Q: The target is an RNA polymerase sigma-70 region 4 domain-containing protein from the Patescibacteria group: MSSKANKTVGYLLSLIKSSDKLNAREKDILTGRIKGETLKKIGKRYEVTAERIRQKEEEAILKLKKNIYQLILFSKLDNKINK

The starting nanobody, numbered sequentially along its chain, is: EVQLLESGGGLVQAGDSLRLSCAASGRTSSITNMGWFRQAPGKEREFVAAINLLVGSTYYADSVKGRFTISRDNAKNTVYLQMNSLKPEDTAIYYCAASTSLAVRRVQFKGNYRYWGQGTQVTVSS

A model of the two together, with the target as the first chain:
Amino acid sequence: MSSKANKTVGYLLSLIKSSDKLNAREKDILTGRIKGETLKKIGKRYEVTAERIRQKEEEAILKLKKNIYQLILFSKLDNKINK
Amino acid sequence: EVQLLESGGGLVQAGDSLRLSCAASGRTSSITNMGWFRQAPGKEREFVAAINLLVGSTYYADSVKGRFTISRDNAKNTVYLQMNSLKPEDTAIYYCAASTSLAVRRVQFKGNYRYWGQGTQVTVSS
Repeated sequence: MSSKANKTVGYLLSLIKSSDKLNAREKDILTGRIKGETLKKIGKRYEVTAERIRQKEEEAILKLKKNIYQLILFSKLDNKINK
Repeated sequence: EVQLLESGGGLVQAGDSLRLSCAASGRTSSITNMGWFRQAPGKEREFVAAINLLVGSTYYADSVKGRFTISRDNAKNTVYLQMNSLKPEDTAIYYCAASTSLAVRRVQFKGNYRYWGQGTQVTVSS
């Protein structure tokens, strides 16, 4: 469990960092959420509501899914995580 | 809003196999994980298996590793739980669950799952 979860976190963080479709704020939001930061804490950092951060997280996840779909088609990421 | 519909439960003998299905409908674009929990009479709901829909990683409770396999149908917003070598202690109501959080380190925590199905009964007789 924990070893596979750590690999998943690492792959997601790497994808977020390298994405050309996410801006710096979107990357910070997704990274913080993966690491366990609350919506309220992130909202305070950007002087917006927790609901605004939730909306931005959802939008950023949709952008991230496009990149991940391409990696799954090439079978690279799935093999590394599940082996 | 997301609706989850389980199917495939039933009564089987020890040693048999059974496949559960969970179809997600509604606003499924924000779902990040799907999984299965189960609840035996008088016990707390416990984690069985989960799959991260972004990267495909799978997670299992120790009690089911090697016997159960979670998988997904990329085209249908559906996850499956293939249950092999069933034992009487697998008897429970099995619940499908879905999350919208990227907190993958806590996939076994039921509090991370926003949406739940109504459950399907699995009964394994000796």

All structures and binding effects here are computed, not measured.

How does the nanobody variant L54I/Y59D/R105K fare?

A: Positions 54 and 59 lie in CDR2 and 105 in CDR3. Their original contacts are unknown, because the starting design has no reliable placement on the target. Predicted binding is essentially unchanged. The variant's placement is also uncertain, and the start remains the incumbent.

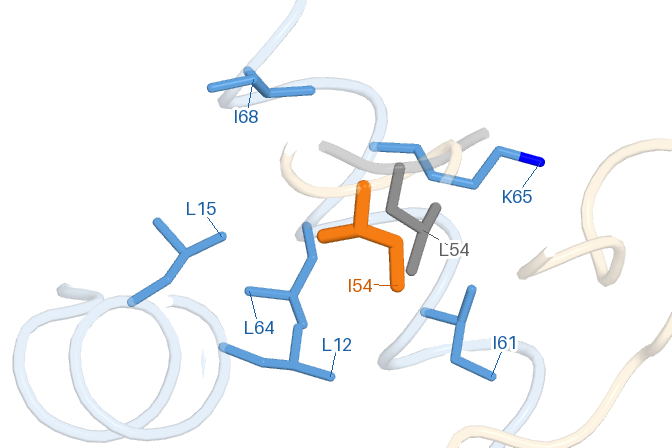
L54I near target L12, L15 and I68, with the old side chain gray, the new one orange and target residues blue. Only one of the repeated predictions is pictured each time, with dashes for its possible hydrogen bonds; the discussion ignores those that don't recur across predictions.

Q: What about T58Q alone, in CDR2?

A: T58 has no known partner, and the calculation is indifferent to replacing it. Q58 hydrogen-bonds to target K4, but through its backbone, which may be why the side chain matters little. The incumbent stays.

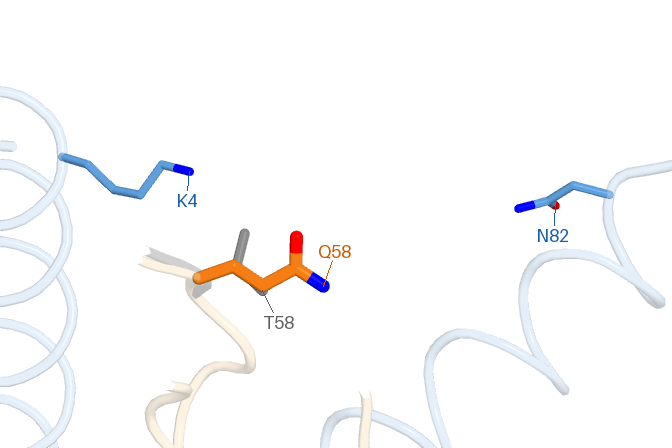
T58Q with target K4 and N82.

Q: And S29L/S57R/R105K, with a replacement in each CDR?

A: From the same uncertain start, this is a poorer predicted binder. No dependable pose emerges to explain why.

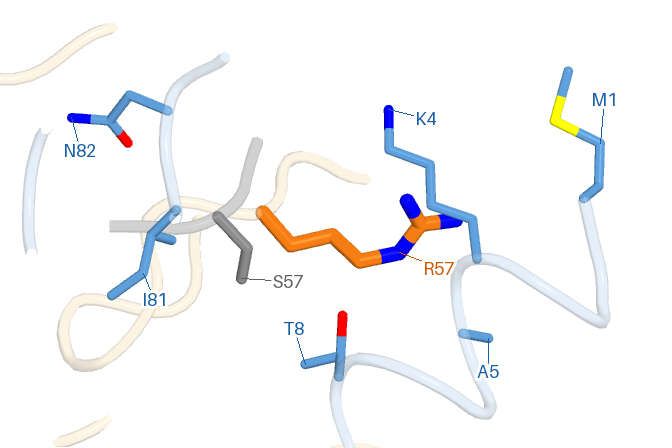
S57R with target K4, A5 and T8.

Q: What does I31R/S57K/S101D do?

A: It puts a charge into each CDR, at positions with no established contacts. Predicted binding is weaker. The variant docks ambiguously, so no particular charge can be blamed.

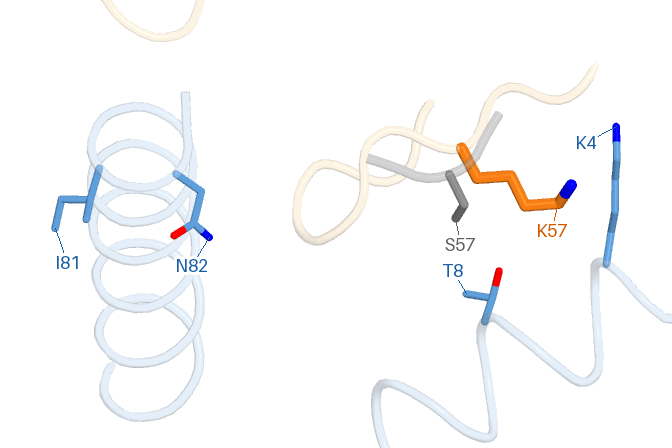
S57K with target K4, T8 and N82.

Q: What if S57Y is the only replacement?

A: An aromatic ring takes the place of a small CDR2 serine whose partners are unknown. The calculation disfavors it. Position 57 may have little room, although no trustworthy pose confirms that.

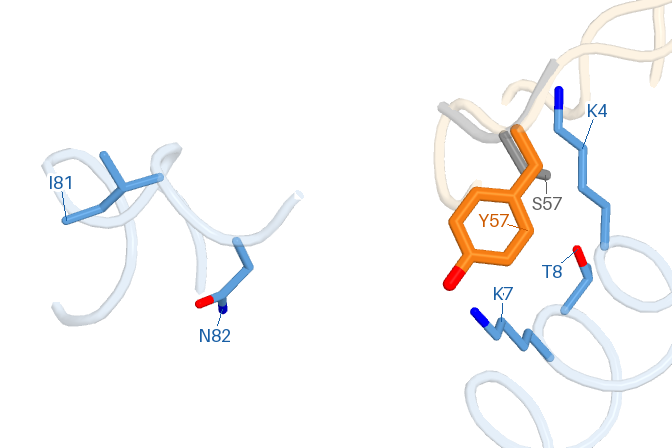
S57Y with target K4, K7 and T8.

Q: How does I31L/V55W/G56M compare?

A: It reshapes a CDR1 side chain and enlarges neighboring CDR2 residues, none with defined contacts. This is predicted to diminish binding. Added bulk or the loss of a flexible glycine could matter, but the placement remains unresolved.

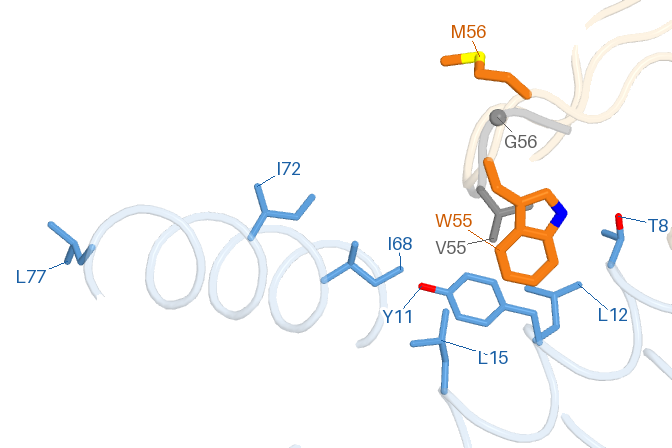
V55W and G56M with target Y11, L12 and L15.

Q: And S30R/L54Q/Y59K?

A: Again the old contacts are unknown, and the set is predicted to destabilize the complex. Losing hydrophobic surface in CDR2 is a possible cause, with no firm pose to support it.

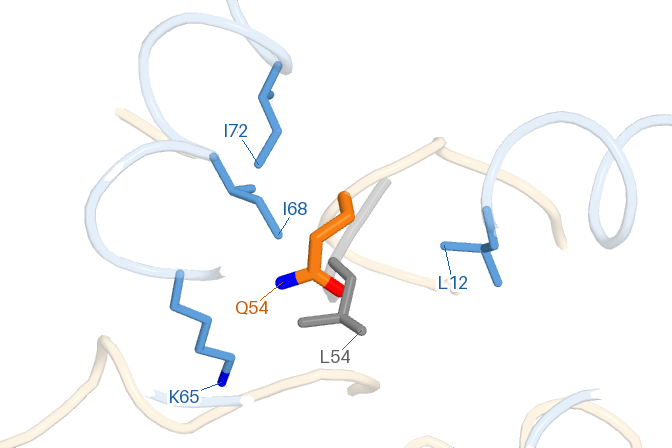
L54Q with target L12, K65 and I68.

Q: What comes of S57R/V104I/K110M?

A: This pairs arginine at 57 with changes at CDR3 positions that have no assigned partners. Predicted binding weakens, and the model offers no clear contacts to interpret.

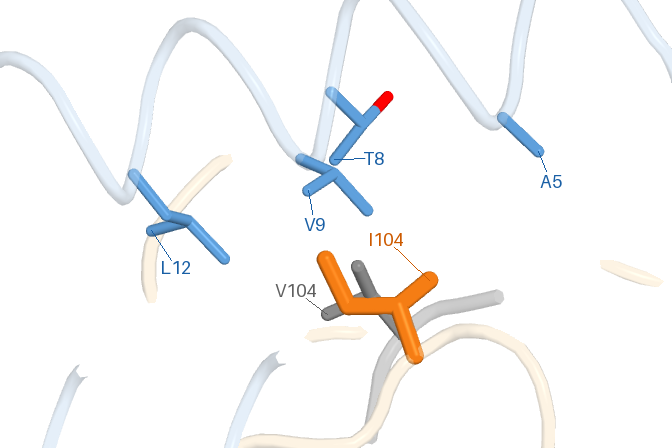
V104I with target T8, V9 and L12.

Q: What about S29K/S57I/Y59W?

A: All these CDR1 and CDR2 side chains grow, with no reliable earlier contacts for comparison. The calculation disfavors the variant and leaves its position on the target in doubt.

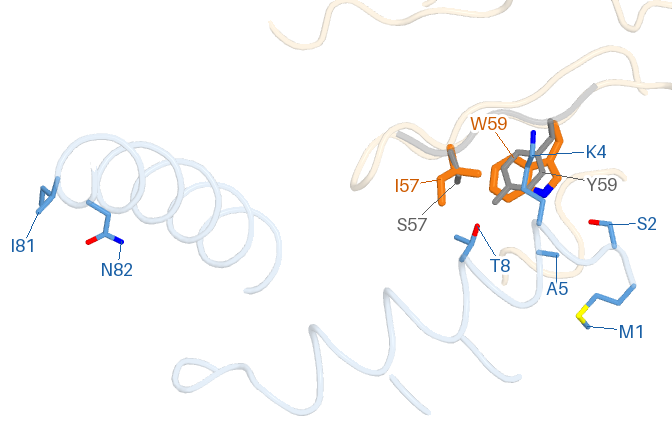
S57I and Y59W with target K4, A5 and T8.

Q: And S29F/G56D/S57R?

A: Starting from the same undefined interface, it is a poorer predicted binder, still without a settled pose. Every variant so far with a large residue at 57 has lost ground, which suggests a size limit.

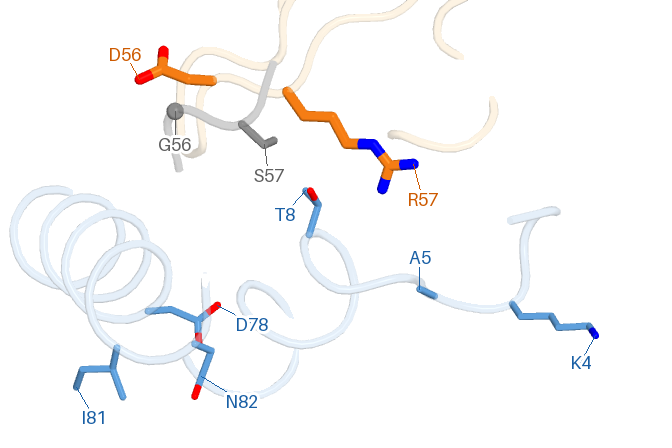
G56D and S57R with target K4, T8 and D78.

Q: How does T28D/S57T/Y59N fare?

A: These CDR1 and CDR2 residues likewise have no known contacts beforehand. Predicted binding is stronger, and the variant becomes the incumbent.

An interface now takes shape. Binder T57 hydrogen-bonds to target T8, D28 grazes target L62, and N59 has no consistent partner. Threonine keeps serine's hydroxyl and adds only a methyl group, so it plausibly fits where larger residues do not. The replacements arrive together, however, and share the credit.

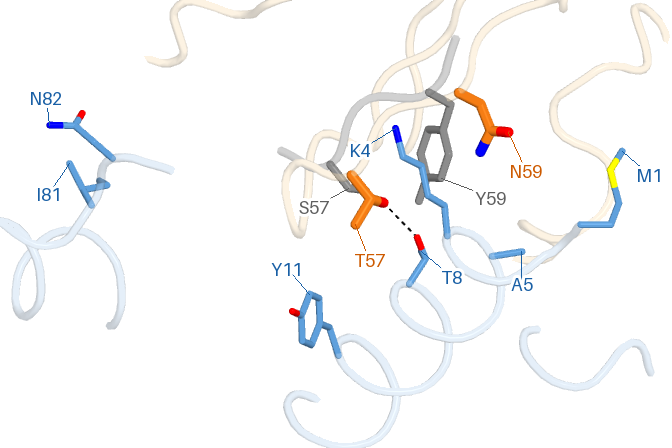
S57T and Y59N with target K4, T8 and Y11.

Q: With that incumbent, what does S30D/L54V/L102F do?

A: Binder S30 rests against target E58, I61 and L62, and L54 against target L12, K65 and I68. In CDR3, L102 nestles among target L30, I34 and I61, its backbone hydrogen-bonding to target E57.

Predicted binding is far weaker, and the defined pose disappears. Aspartate may be repelled by target E58, valine may fall short of leucine's reach, and phenylalanine may crowd its pocket. Any of these could be responsible.

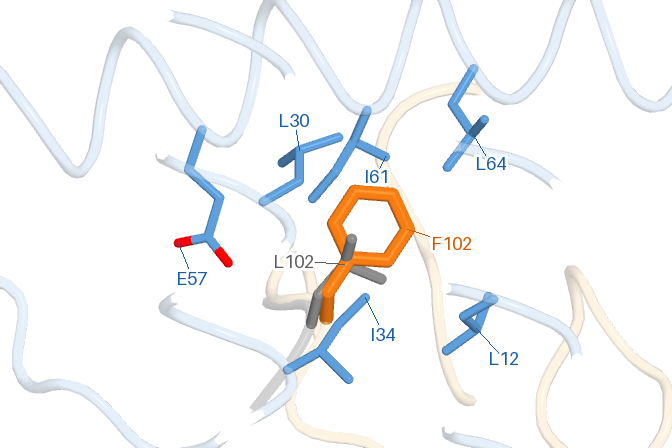
L102F overlaid on the earlier design's pose, with target L30, I34 and I61.

Q: What about S29L/T57R/R105K?

A: The backbone of binder S29 hydrogen-bonds to target K65, T57 bonds to target T8, and R105 lies against target V9. The variant is predicted to destabilize the complex, and its placement becomes unreliable. Losing the small hydroxyl-bearing residue at 57 is a plausible contributor.

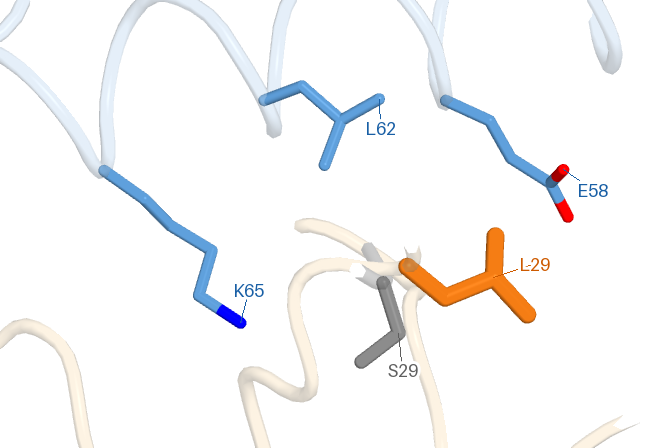
S29L overlaid on the earlier design's pose, with target E58, L62 and K65.

Q: And G56D/R105L/N112Y?

A: Binder G56 and N112 have no lasting target contacts, while R105 touches target V9. This set is predicted to boost binding greatly and is carried forward.

L105 now meets target M1, while D56 and Y112 stay without steady partners. Elsewhere, binder L102 gains packing with target L12, and V55 loses it with target T8. Removing a positive charge and adding a negative one may suit this lysine-rich target, but no replacement is isolated.

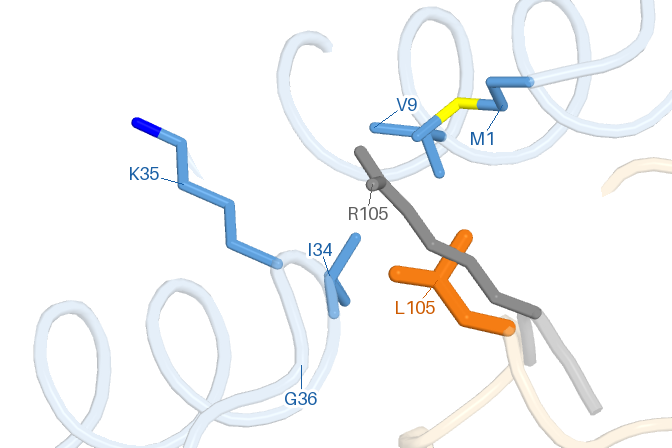
R105L with target M1, V9 and I34.

Q: What does N33D do on top of that?

A: Binder N33, in CDR1, makes no persistent contact with the target. The replacement is favored by the calculation and joins the incumbent.

D33 has no steady partner either, but binder L102 gains a backbone-to-backbone hydrogen bond with target I34. The effect therefore seems indirect, perhaps through the positioning of CDR3 or a more complementary overall charge.

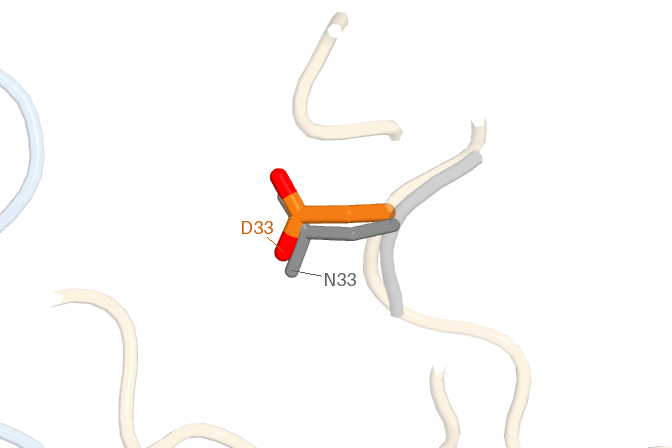
N33D, with no target residue near enough to be drawn.

Q: How does V55I/T100S/L105H compare?

A: Binder V55 sits against target Y11 and L12, and T100 both packs against and hydrogen-bonds to target E58. L105 only brushes target A5, V9 and I34 through G36. The variant is a much poorer predicted binder.

Yet I55 adds target T8 to its contacts, S100 keeps its hold on target E58, and H105 touches target M1 and bonds to the backbone of target I34. These contacts do not explain the drop.

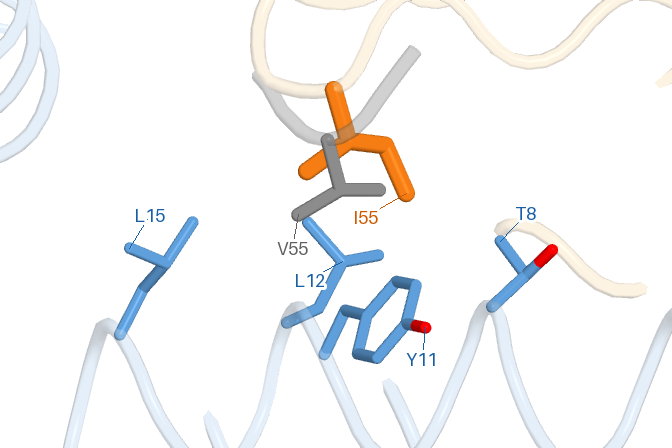
V55I with target T8, Y11 and L12.

Q: And S29L/V55I/N59Y?

A: Binder S29 lightly touches target L62 and K65, V55 has the contacts just described, and N59 skims target K4, A5 and T8. Predicted binding is weaker.

L29 packs against target L62 and bonds through its backbone to target K65, while I55 and Y59 both reach target T8, the latter with a hydrogen bond. Binder T58 and A103 also pick up target K4 and R33, respectively. However, binder T57 loses its packing with target T8 and Y11, and L102 loses its backbone bond to target I34. The new contacts may come at the expense of more valuable ones.

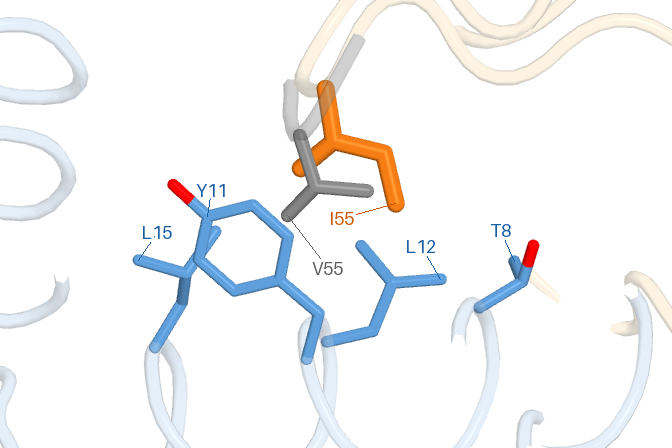
V55I with target Y11, L12 and L15.

Q: What about T57R/S101A/L105S?

A: Binder T57 bonds to target T8 and packs against it and Y11. S101 hydrogen-bonds to target R33 and E57, while L105 makes only glancing contacts. The calculation strongly disfavors this variant, and no credible pose survives. Removing the hydroxyls at both 57 and 101 probably costs polar anchors on separate loops.

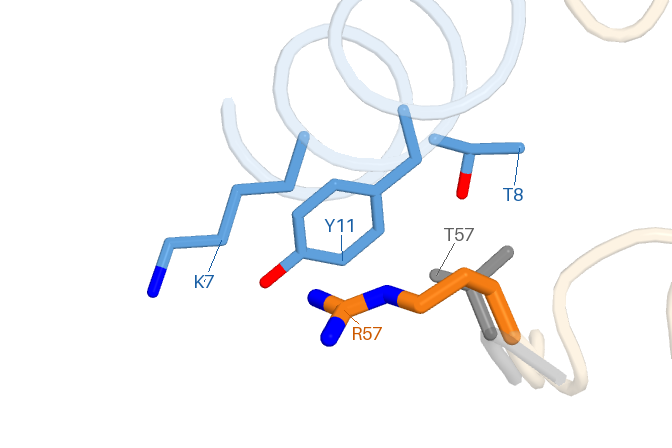
T57R with target K7, T8 and Y11.

Q: And N59Y/S101A/L105R?

A: Binder N59 and L105 touch the target only lightly, whereas S101 bonds to target R33 and E57. The set is predicted to diminish binding sharply.

A101 cannot make serine's side-chain hydrogen bonds and merely grazes the target. Y59 packs against target M1, K4 and A5 and bonds to T8, while R105 bonds to target N6 and touches V9. Binder V55, T57 and T58 gain contacts around target K4 and T8, but T57 loses its packing with target T8 and Y11, and L102 with target L12. Both variants containing S101A fare very poorly, which implicates the serine without isolating it.

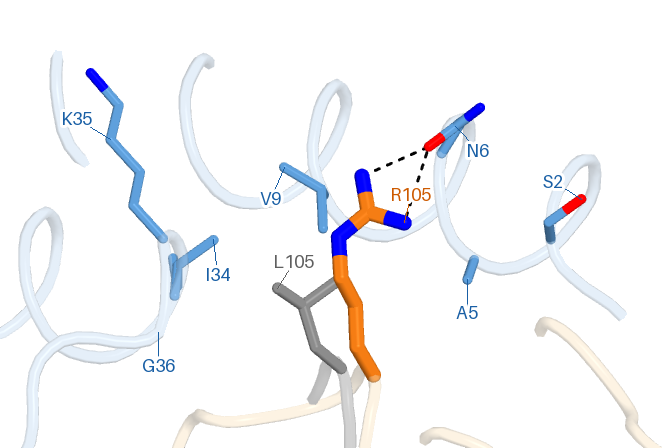
L105R with target N6, V9 and I34.

Q: Which design is best overall?

A: The incumbent carrying T28D/N33D/G56D/S57T/Y59N/R105L/N112Y has far stronger predicted binding than the start, and a confidently modelled interface. Its sequence is: EVQLLESGGGLVQAGDSLRLSCAASGRDSSITDMGWFRQAPGKEREFVAAINLLVDTTNYADSVKGRFTISRDNAKNTVYLQMNSLKPEDTAIYYCAASTSLAVLRVQFKGYYRYWGQGTQVTVSS

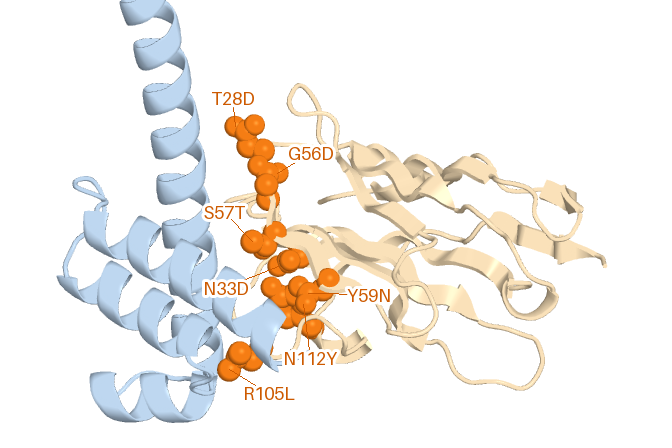
The final complex, with the target pale blue, the binder pale orange and the replaced side chains as orange spheres.

Q: What does this target want from a binder?

A: The predictions favor aliphatic side chains against its helices. Binder L54 covers target L12, L15, L64, K65 and I68, while L102 fits among target L12, L30, I34 and I61 and makes backbone hydrogen bonds. Binder V55 and V104 extend that packing around target L12.

Around this core, the predictions favor small hydroxyl-bearing residues: binder T57 for target T8, T100 for target E58, and S101 for target R33 and E57. Binder R114 adds a salt bridge to target E58, and in CDR1, S30 and T32 lie against target I61 while the I31 backbone bonds to target K65. Away from the direct contacts, aspartate is favored at binder position 33.

The calculations argue against bulk at binder position 57. Less certainly, since these replacements come in groups, they argue against removing the hydroxyl at 101, resizing the core leucines, or placing an acid at 30, beside target E58. Extra contacts at the rim are not favored when the central packing loosens with them.